User: This site on endolysin mixes nonpolar patches with exposed backbone and side chains of both charges. How does a small helical binder suit them all at once?

The target sequence is: MTITVTAWQPLAEGLIRQFEGCKLKAYLCPAGVPTLGWGATGPDIHLGMNWTQDQADARLLADLQCFGDQVAALVKAASTTAHQFAALTSFHYNTGELGHSTLLRMHLAGDYAGAKAEFQKWNKARVNGELVPLGGLTKRRAAEAALYGKADV

The starting minibinder is: DELSDEEKDKILRKLYKKQIKKAKKYVKRAIKYRDSSPEKVEKNLEKIAEKLIEAFKLVKKTPASNAPRARYYVEAQVKYLQRKIEENGLVPSQ

Modelled complex:
Amino acid sequence: MTITVTAWQPLAEGLIRQFEGCKLKAYLCPAGVPTLGWGATGPDIHLGMNWTQDQADARLLADLQCFGDQVAALVKAASTTAHQFAALTSFHYNTGELGHSTLLRMHLAGDYAGAKAEFQKWNKARVNGELVPLGGLTKRRAAEAALYGKADV
Amino acid sequence: DELSDEEKDKILRKLYKKQIKKAKKYVKRAIKYRDSSPEKVEKNLEKIAEKLIEAFKLVKKTPASNAPRARYYVEAQVKYLQRKIEENGLVPSQ
Repeated sequence: MTITVTAWQPLAEGLIRQFEGCKLKAYLCPAGVPTLGWGATGPDIHLGMNWTQDQADARLLADLQCFGDQVAALVKAASTTAHQFAALTSFHYNTGELGHSTLLRMHLAGDYAGAKAEFQKWNKARVNGELVPLGGLTKRRAAEAALYGKADV
Repeated sequence: DELSDEEKDKILRKLYKKQIKKAKKYVKRAIKYRDSSPEKVEKNLEKIAEKLIEAFKLVKKTPASNAPRARYYVEAQVKYLQRKIEENGLVPSQ
């Protein structure tokens, strides 16, 4: 199922810019991988690199198309609005786990209310051996869930 | 004639997926040592990074027609592993 890029991509971009940091000097992510811009990685990114803001923004647009293609393959023929698609893409961009989530299974079954409720479960990190909610993830998941449930206007 | 682009892609895909699988094993090991050995956690974190970088080297060898799929797969796996490292408190920095 193909959804037009112009309908969903600005919505996903807005969420990513709101919740992802943009760094113009390459750094190592927690997995030890050179990272730059809006969280981009790839064989072309090395420590010591610098981007302009325009370069970081261009890479974000390219990466969103690519993550969107992954989401499109995962949602298959399920009816998916542009708002839902953008929310799913933002979630996948952040977690990389859409394909293994209960969220996706509910979406594929047409249980959109159930899928919306699943976003909030992806808000935890382990602190001193316990899984606890993080405020930043909680806010991001809430924004993604709100977008997912938004009616066409 | 050498291997077609599709044949090269299939081989390379198996190889970079294997590197990702190894990186996932090292995450599990780091979690195992989280509360007992900061040195072993750090050693396993170094192995994770090594395998992810090797995965990107294999992506770079992927034929141009298949390179976007390869890059996006590995990028998504990096985000997944980054989240698992953060979620499990494996990051040594404050």

Expert: The binder's second helix lies against target V33 and P43, while its third runs past target D63, F67 and E97 to R126. All structures and binding effects here are inferred by computation, not observed. Each mutant is compared with the parent, the best design so far.

User: What happens to binding in the I85->W, N88->R mutant?

Expert: It is predicted to fall sharply. Binder I85 rests against target P30 and A31, and N88 grazes target R126. The mutant cannot be placed reliably. Tryptophan may be too bulky, or the arginines may repel, but neither substitution can be singled out.

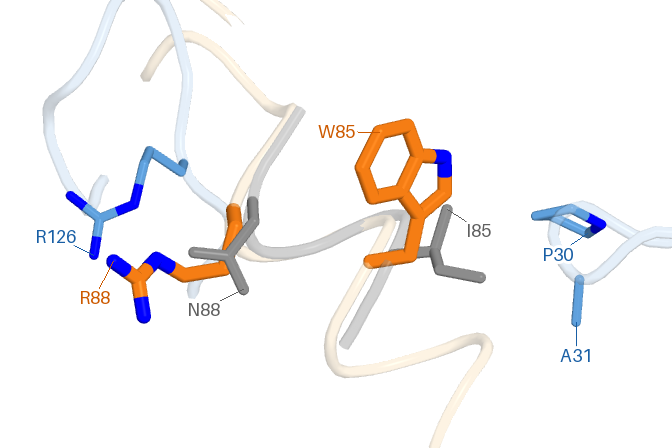
I85->W and N88->R on the parent's pose near target P30, A31 and R126, with old side chains gray, new ones orange and target residues blue. The close-ups each come from a single predicted structure, whose polar contacts are dashed; a bond that most other predictions lack is treated as absent in the text.

User: Is F56->K expected to keep, gain or lose binding?

Expert: It is expected to lose a great deal. Binder F56 covers target V33, T41, G42 and P43, and with lysine no dependable pose emerges. A flexible, charged side chain probably cannot replace that broad nonpolar ring.

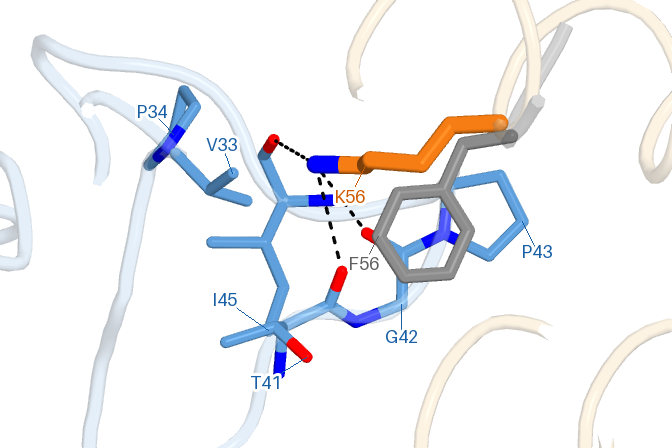
F56->K beside target V33, T41, G42 and P43.

User: Is R83->T with E87->T and N88->D a gain or a loss?

Expert: Seemingly a wash for predicted binding, so the parent stays. Binder position 83 trades contact with target T95 for a hydrogen bond to the target's N94 backbone. T87 keeps the backbone bond to target R126, and D88 adds a salt bridge to it. Losses elsewhere, including binder K84's bridge to target E97, may cancel the gains.

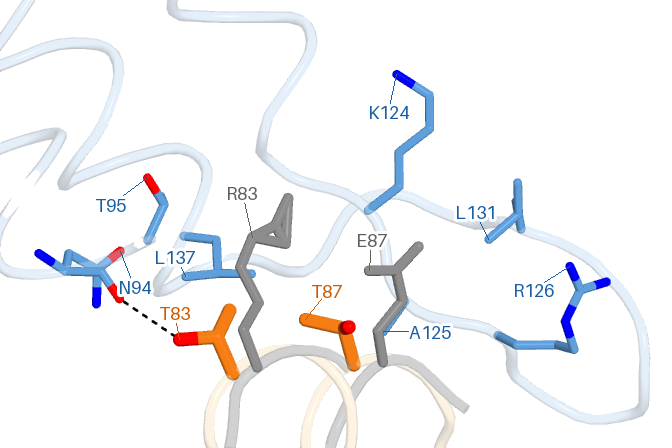
E87->T and R83->T near target N94, T95, K124 and R126.

User: Would A49->T with R83->M hurt binding?

Expert: Yes, it is predicted to hurt badly. Binder A49 sits against target G32, and R83 against target T95, but the mutant finds no trustworthy pose. Branched threonine may crowd the close fit against glycine, though methionine could share the blame.

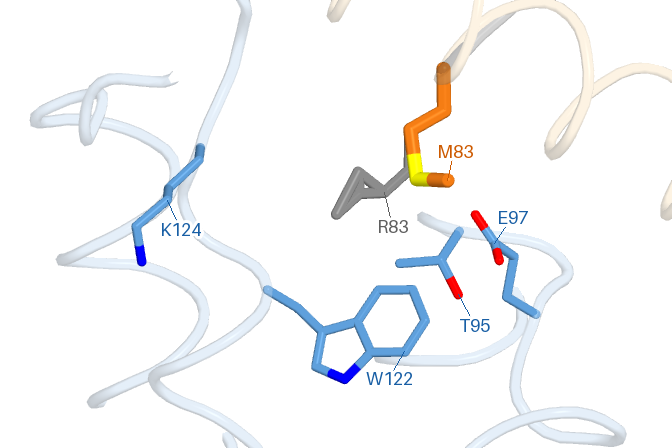
R83->M on the parent's pose near target T95, E97 and W122.

User: What does A76->I do to binding?

Expert: Predicted binding rises greatly, and this mutant becomes the parent. Alanine touches only target F67, whereas isoleucine also reaches target H92 and G96, probably filling spare room with nonpolar surface. Binder Y72 also settles against target F67, although binder E75 loses its salt bridge to target R59.

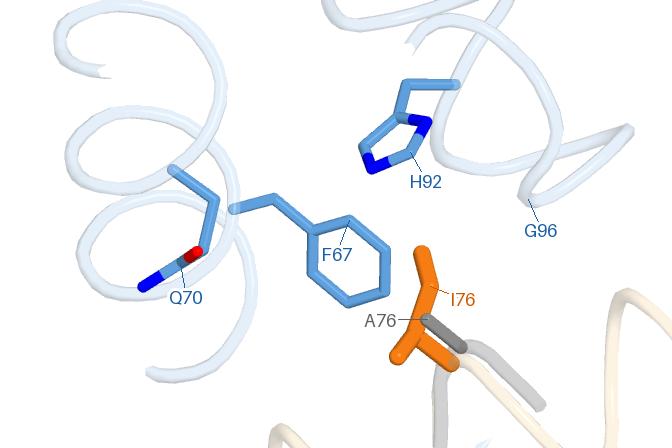
A76->I among target F67, Q70, H92 and G96.

User: Should P68->L, E75->Q and Y80->S together keep, gain or lose binding?

Expert: They are expected to gain, and all three carry forward. Binder E75 lies near the like charge of target D63, while neutral Q75 hydrogen-bonds to it. S80 adds a hydrogen bond to target E97, which tyrosine only leans on. Position 68 goes from grazing target C66 to no stable contact. Better pairing with the target's acids plausibly helps, but no substitution is isolated.

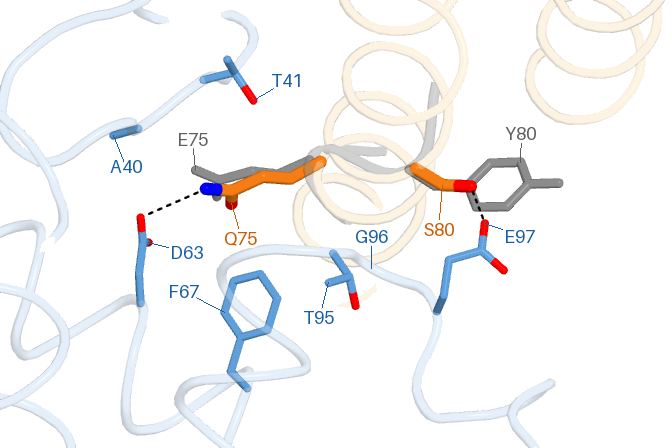
E75->Q and Y80->S near target T41, D63 and E97.

User: Is L52->S with S80->N a gain or a loss?

Expert: A large loss, by prediction. N80 retains the hydrogen bond to target E97, but S52 hardly reaches target V33, which leucine covers. Lost nonpolar packing is the likelier cause, though binder R83 also ends up near the like charge of target R141.

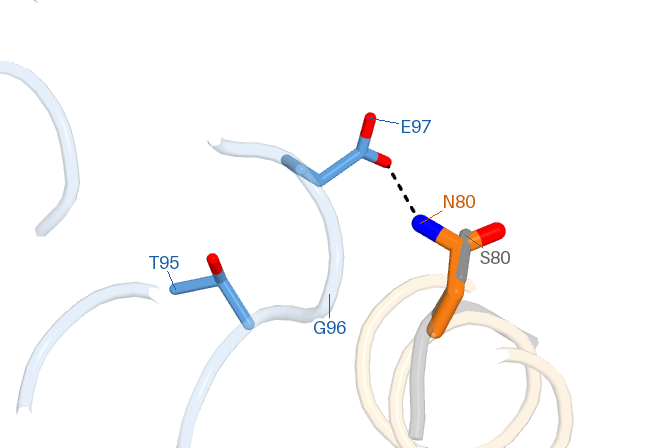
S80->N beside target T95, G96 and E97.

User: Would I76->V, S80->K and N88->L hurt?

Expert: Yes, modelled binding suffers severely. V76 keeps target F67 and G96 but loses target Q70, K80 replaces a hydrogen bond to target E97 with a salt bridge, and position 88 still only brushes target R126. These contacts do not explain so large a drop.

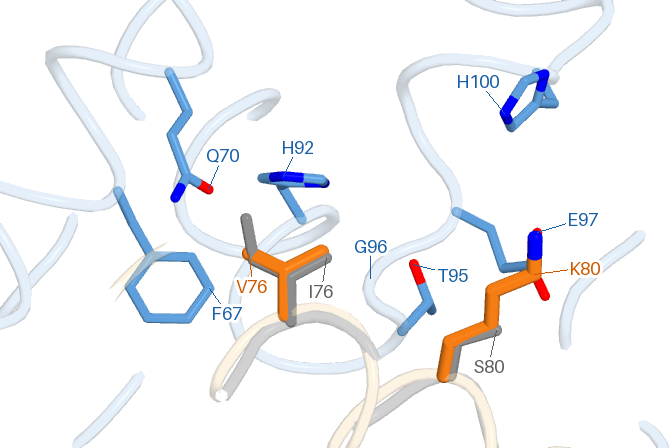
I76->V and S80->K near target F67, Q70, G96 and E97.

User: What happens with R71->M and E87->K?

Expert: Predicted binding stays put, and so does the parent. Binder R71 bridges to target D63 but sits near positive target R59. Methionine sheds both the attraction and the repulsion, perhaps an even trade, while still touching target P43. K87 preserves the backbone bond to target R126 and adds contact with target L131.

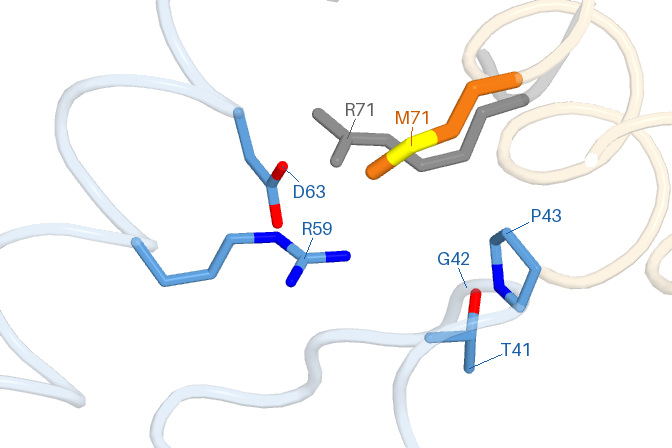
R71->M near target P43, R59 and D63.

User: Does L52->Q with E86->D keep, gain or lose binding?

Expert: It is expected to lose binding. Binder position 86 touches target P30 either way. Q52 still meets target V33 and adds a hydrogen bond to the target's A31 backbone, but binder I53 leaves target P34. The new bond may not repay the cost of taking a polar amide out of water.

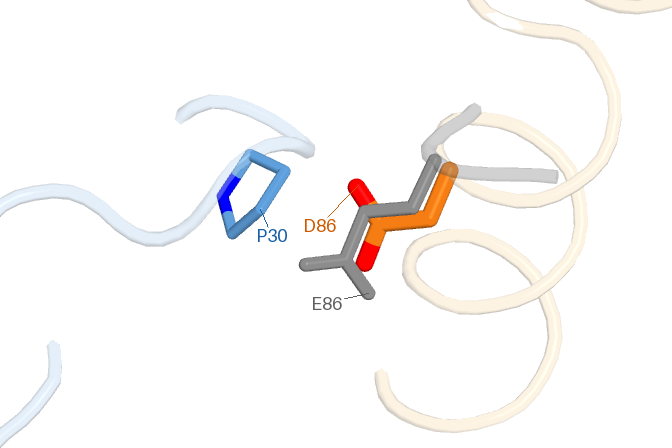
E86->D beside target P30.

User: Is R71->S with N88->Q a gain or a loss?

Expert: A predicted gain, making this the new parent. Serine gives up arginine's bridge to target D63 and its closeness to target R59, while position 88 still skims target R126. Binder Y72 now hydrogen-bonds to target D63 in place of binder Q75, and its backbone bonds to target Q70. Binder L68 meets target C66. The smaller residue may let the helix settle, though Q88 could contribute.

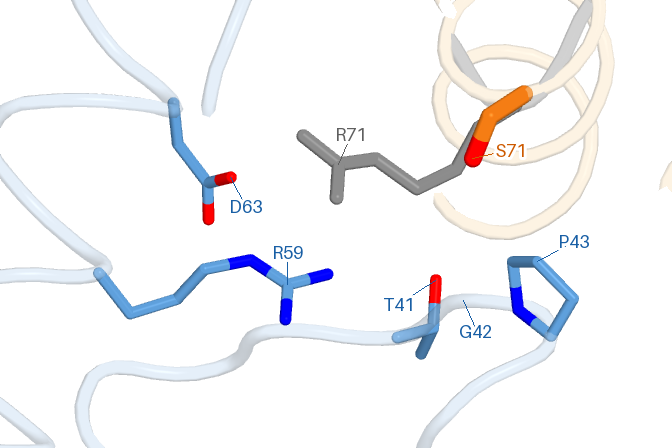
R71->S near target G42, P43, R59 and D63.

User: Would R34->Q hurt how the binder sticks?

Expert: No real effect is predicted, and the parent stays. Glutamine removes a like charge beside target R126 but also most of the packing there, and binder R83 loses its bridge to target E97. These changes may offset one another.

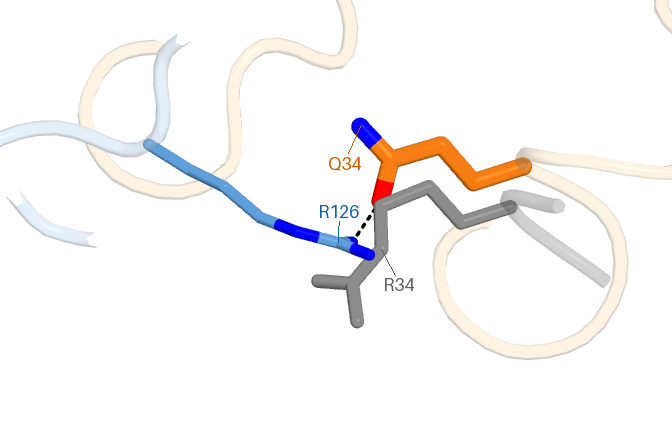
R34->Q beside target R126.

User: What happens to binding with I48->F, L52->A and Q88->N?

Expert: It is predicted to drop steeply. F48 reaches target A31 and V33, where isoleucine makes little contact, but A52 nearly lets go of target V33, and binder F56 loses it too. Position 88 remains marginal. The added ring apparently cannot replace the original packing around that valine.

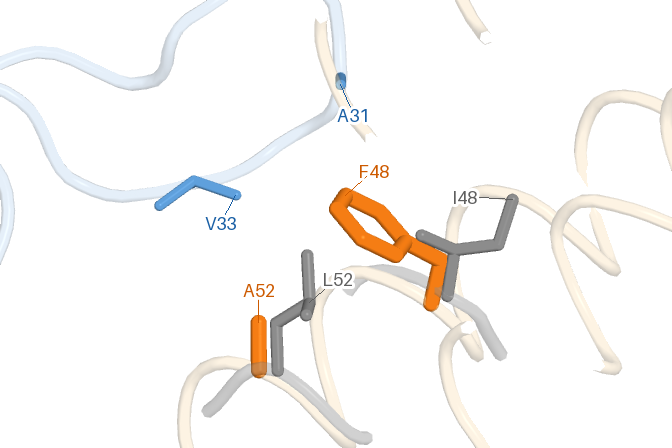
I48->F and L52->A beside target A31 and V33.

User: Is E87->Q expected to keep, gain or lose binding?

Expert: It is expected to keep it, leaving the parent unchanged. Binder R83 loses its bridge to target E97, but position 87 still bonds to target R126. That bond joins backbone to backbone, which probably explains the tolerance.

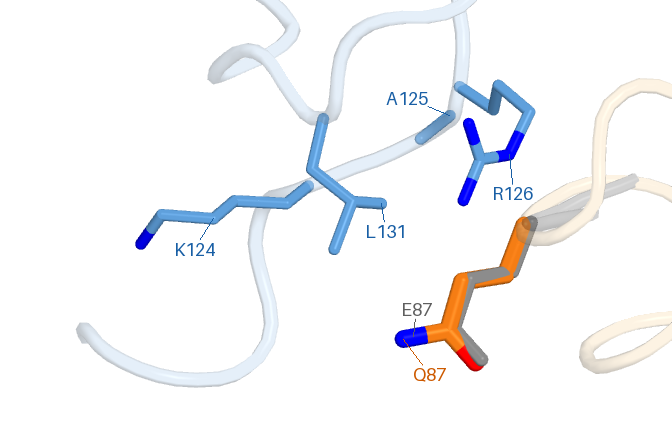
E87->Q near target K124, A125, R126 and L131.

User: Is Y72->E with K79->M a gain or a loss?

Expert: A heavy predicted loss, with no reliable pose. Binder Y72 lies across target D63, C66 and F67, while K79 contacts target F67 and Y93 and bonds to the target's G39 backbone. Glutamate would put an acid beside an acid, and methionine cannot donate lysine's hydrogen bond. Either could be responsible.

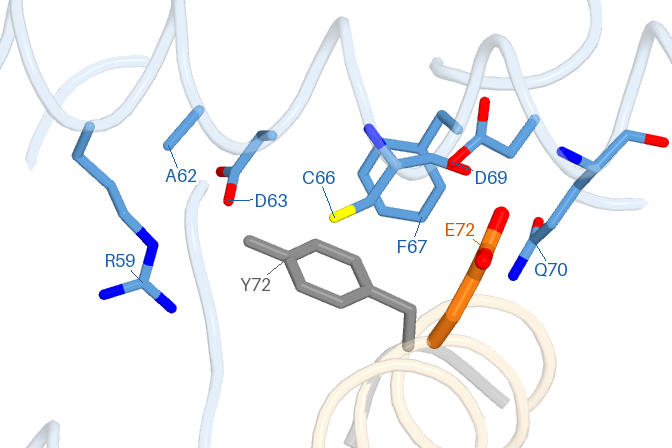
Y72->E on the parent's pose near target D63, C66, F67 and Q70.

User: Would V78->M, Q82->L and E87->L hurt?

Expert: Yes, they are predicted to hurt greatly. M78 keeps target V33 and adds target T41, L82 keeps target C29 but loses target P30, and L87 retains its backbone bond. Binder F56 slips off target V33, and Y72 loses its hydrogen bonds to target D63 and Q70, suggesting a disturbance that spreads along the interface.

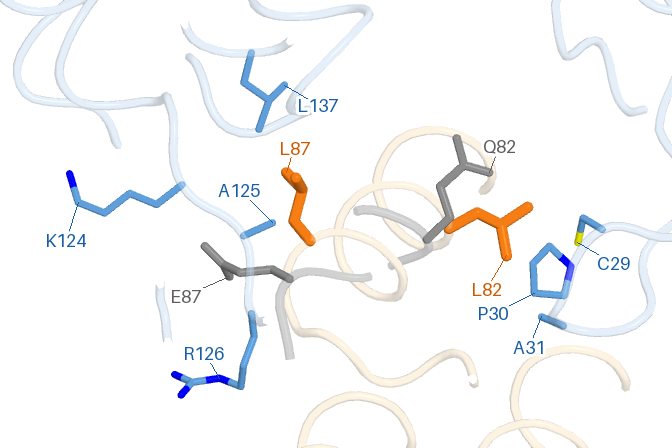
E87->L and Q82->L near target C29, P30 and R126.

User: What happens with I76->V, Q82->K and R83->H?

Expert: Computed binding stays about level, so the parent remains. V76 holds target F67 and G96 but loses target H92. K82 keeps target P30 but not target C29, and H83 stays against target T95 and W122 without bridging to target E97. The surviving contacts seem sufficient, so valine alone probably does not explain the earlier drop with K80 and L88.

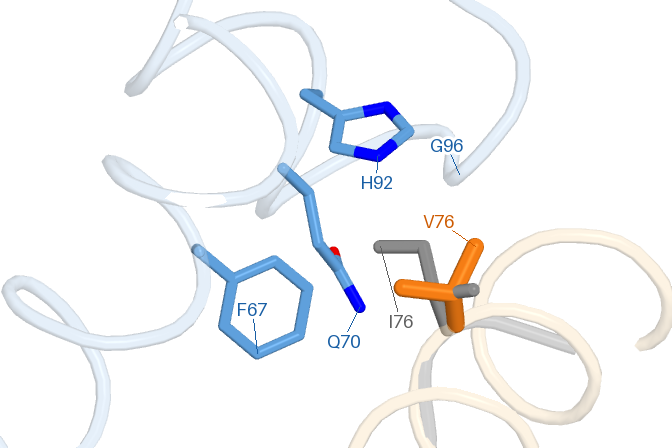
I76->V among target F67, Q70, H92 and G96.

User: Which design is best overall?

Expert: The one carrying P68->L, R71->S, E75->Q, A76->I, Y80->S and N88->Q, which is predicted to bind far better than the start.

Its sequence is: DELSDEEKDKILRKLYKKQIKKAKKYVKRAIKYRDSSPEKVEKNLEKIAEKLIEAFKLVKKTPASNALRASYYVQIQVKSLQRKIEEQGLVPSQ

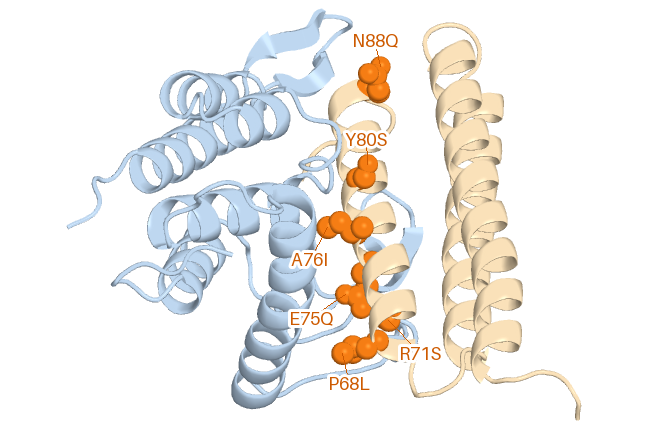
The final complex, with the target pale blue, the binder pale orange and side chains that differ from the start as orange spheres.

User: What does this target want from a binder?

Expert: The predictions favor nonpolar packing in two areas. Binder L52 and F56 cover the patch around target V33, and a branched hydrophobic residue at binder position 76 fits against target F67 and G96. Isoleucine there is the only gain traced to a single substitution. Alongside it, binder Y72 and K79 combine packing with hydrogen bonds, though they are only replaced together.

Near target D63 and E97, the predictions lean toward neutral polar residues, namely binder S71, Q75 and S80, on evidence from combined substitutions. Binder position 87 works through its backbone and accepts several side chains.

They disfavor lysine at binder position 56, and every mutant that shrinks L52 or makes it polar fares worse. Extra bulk at binder positions 49, 78 and 85 is suspect but never isolated. A new salt bridge or hydrogen bond does not ensure better predicted binding, especially if existing packing is lost.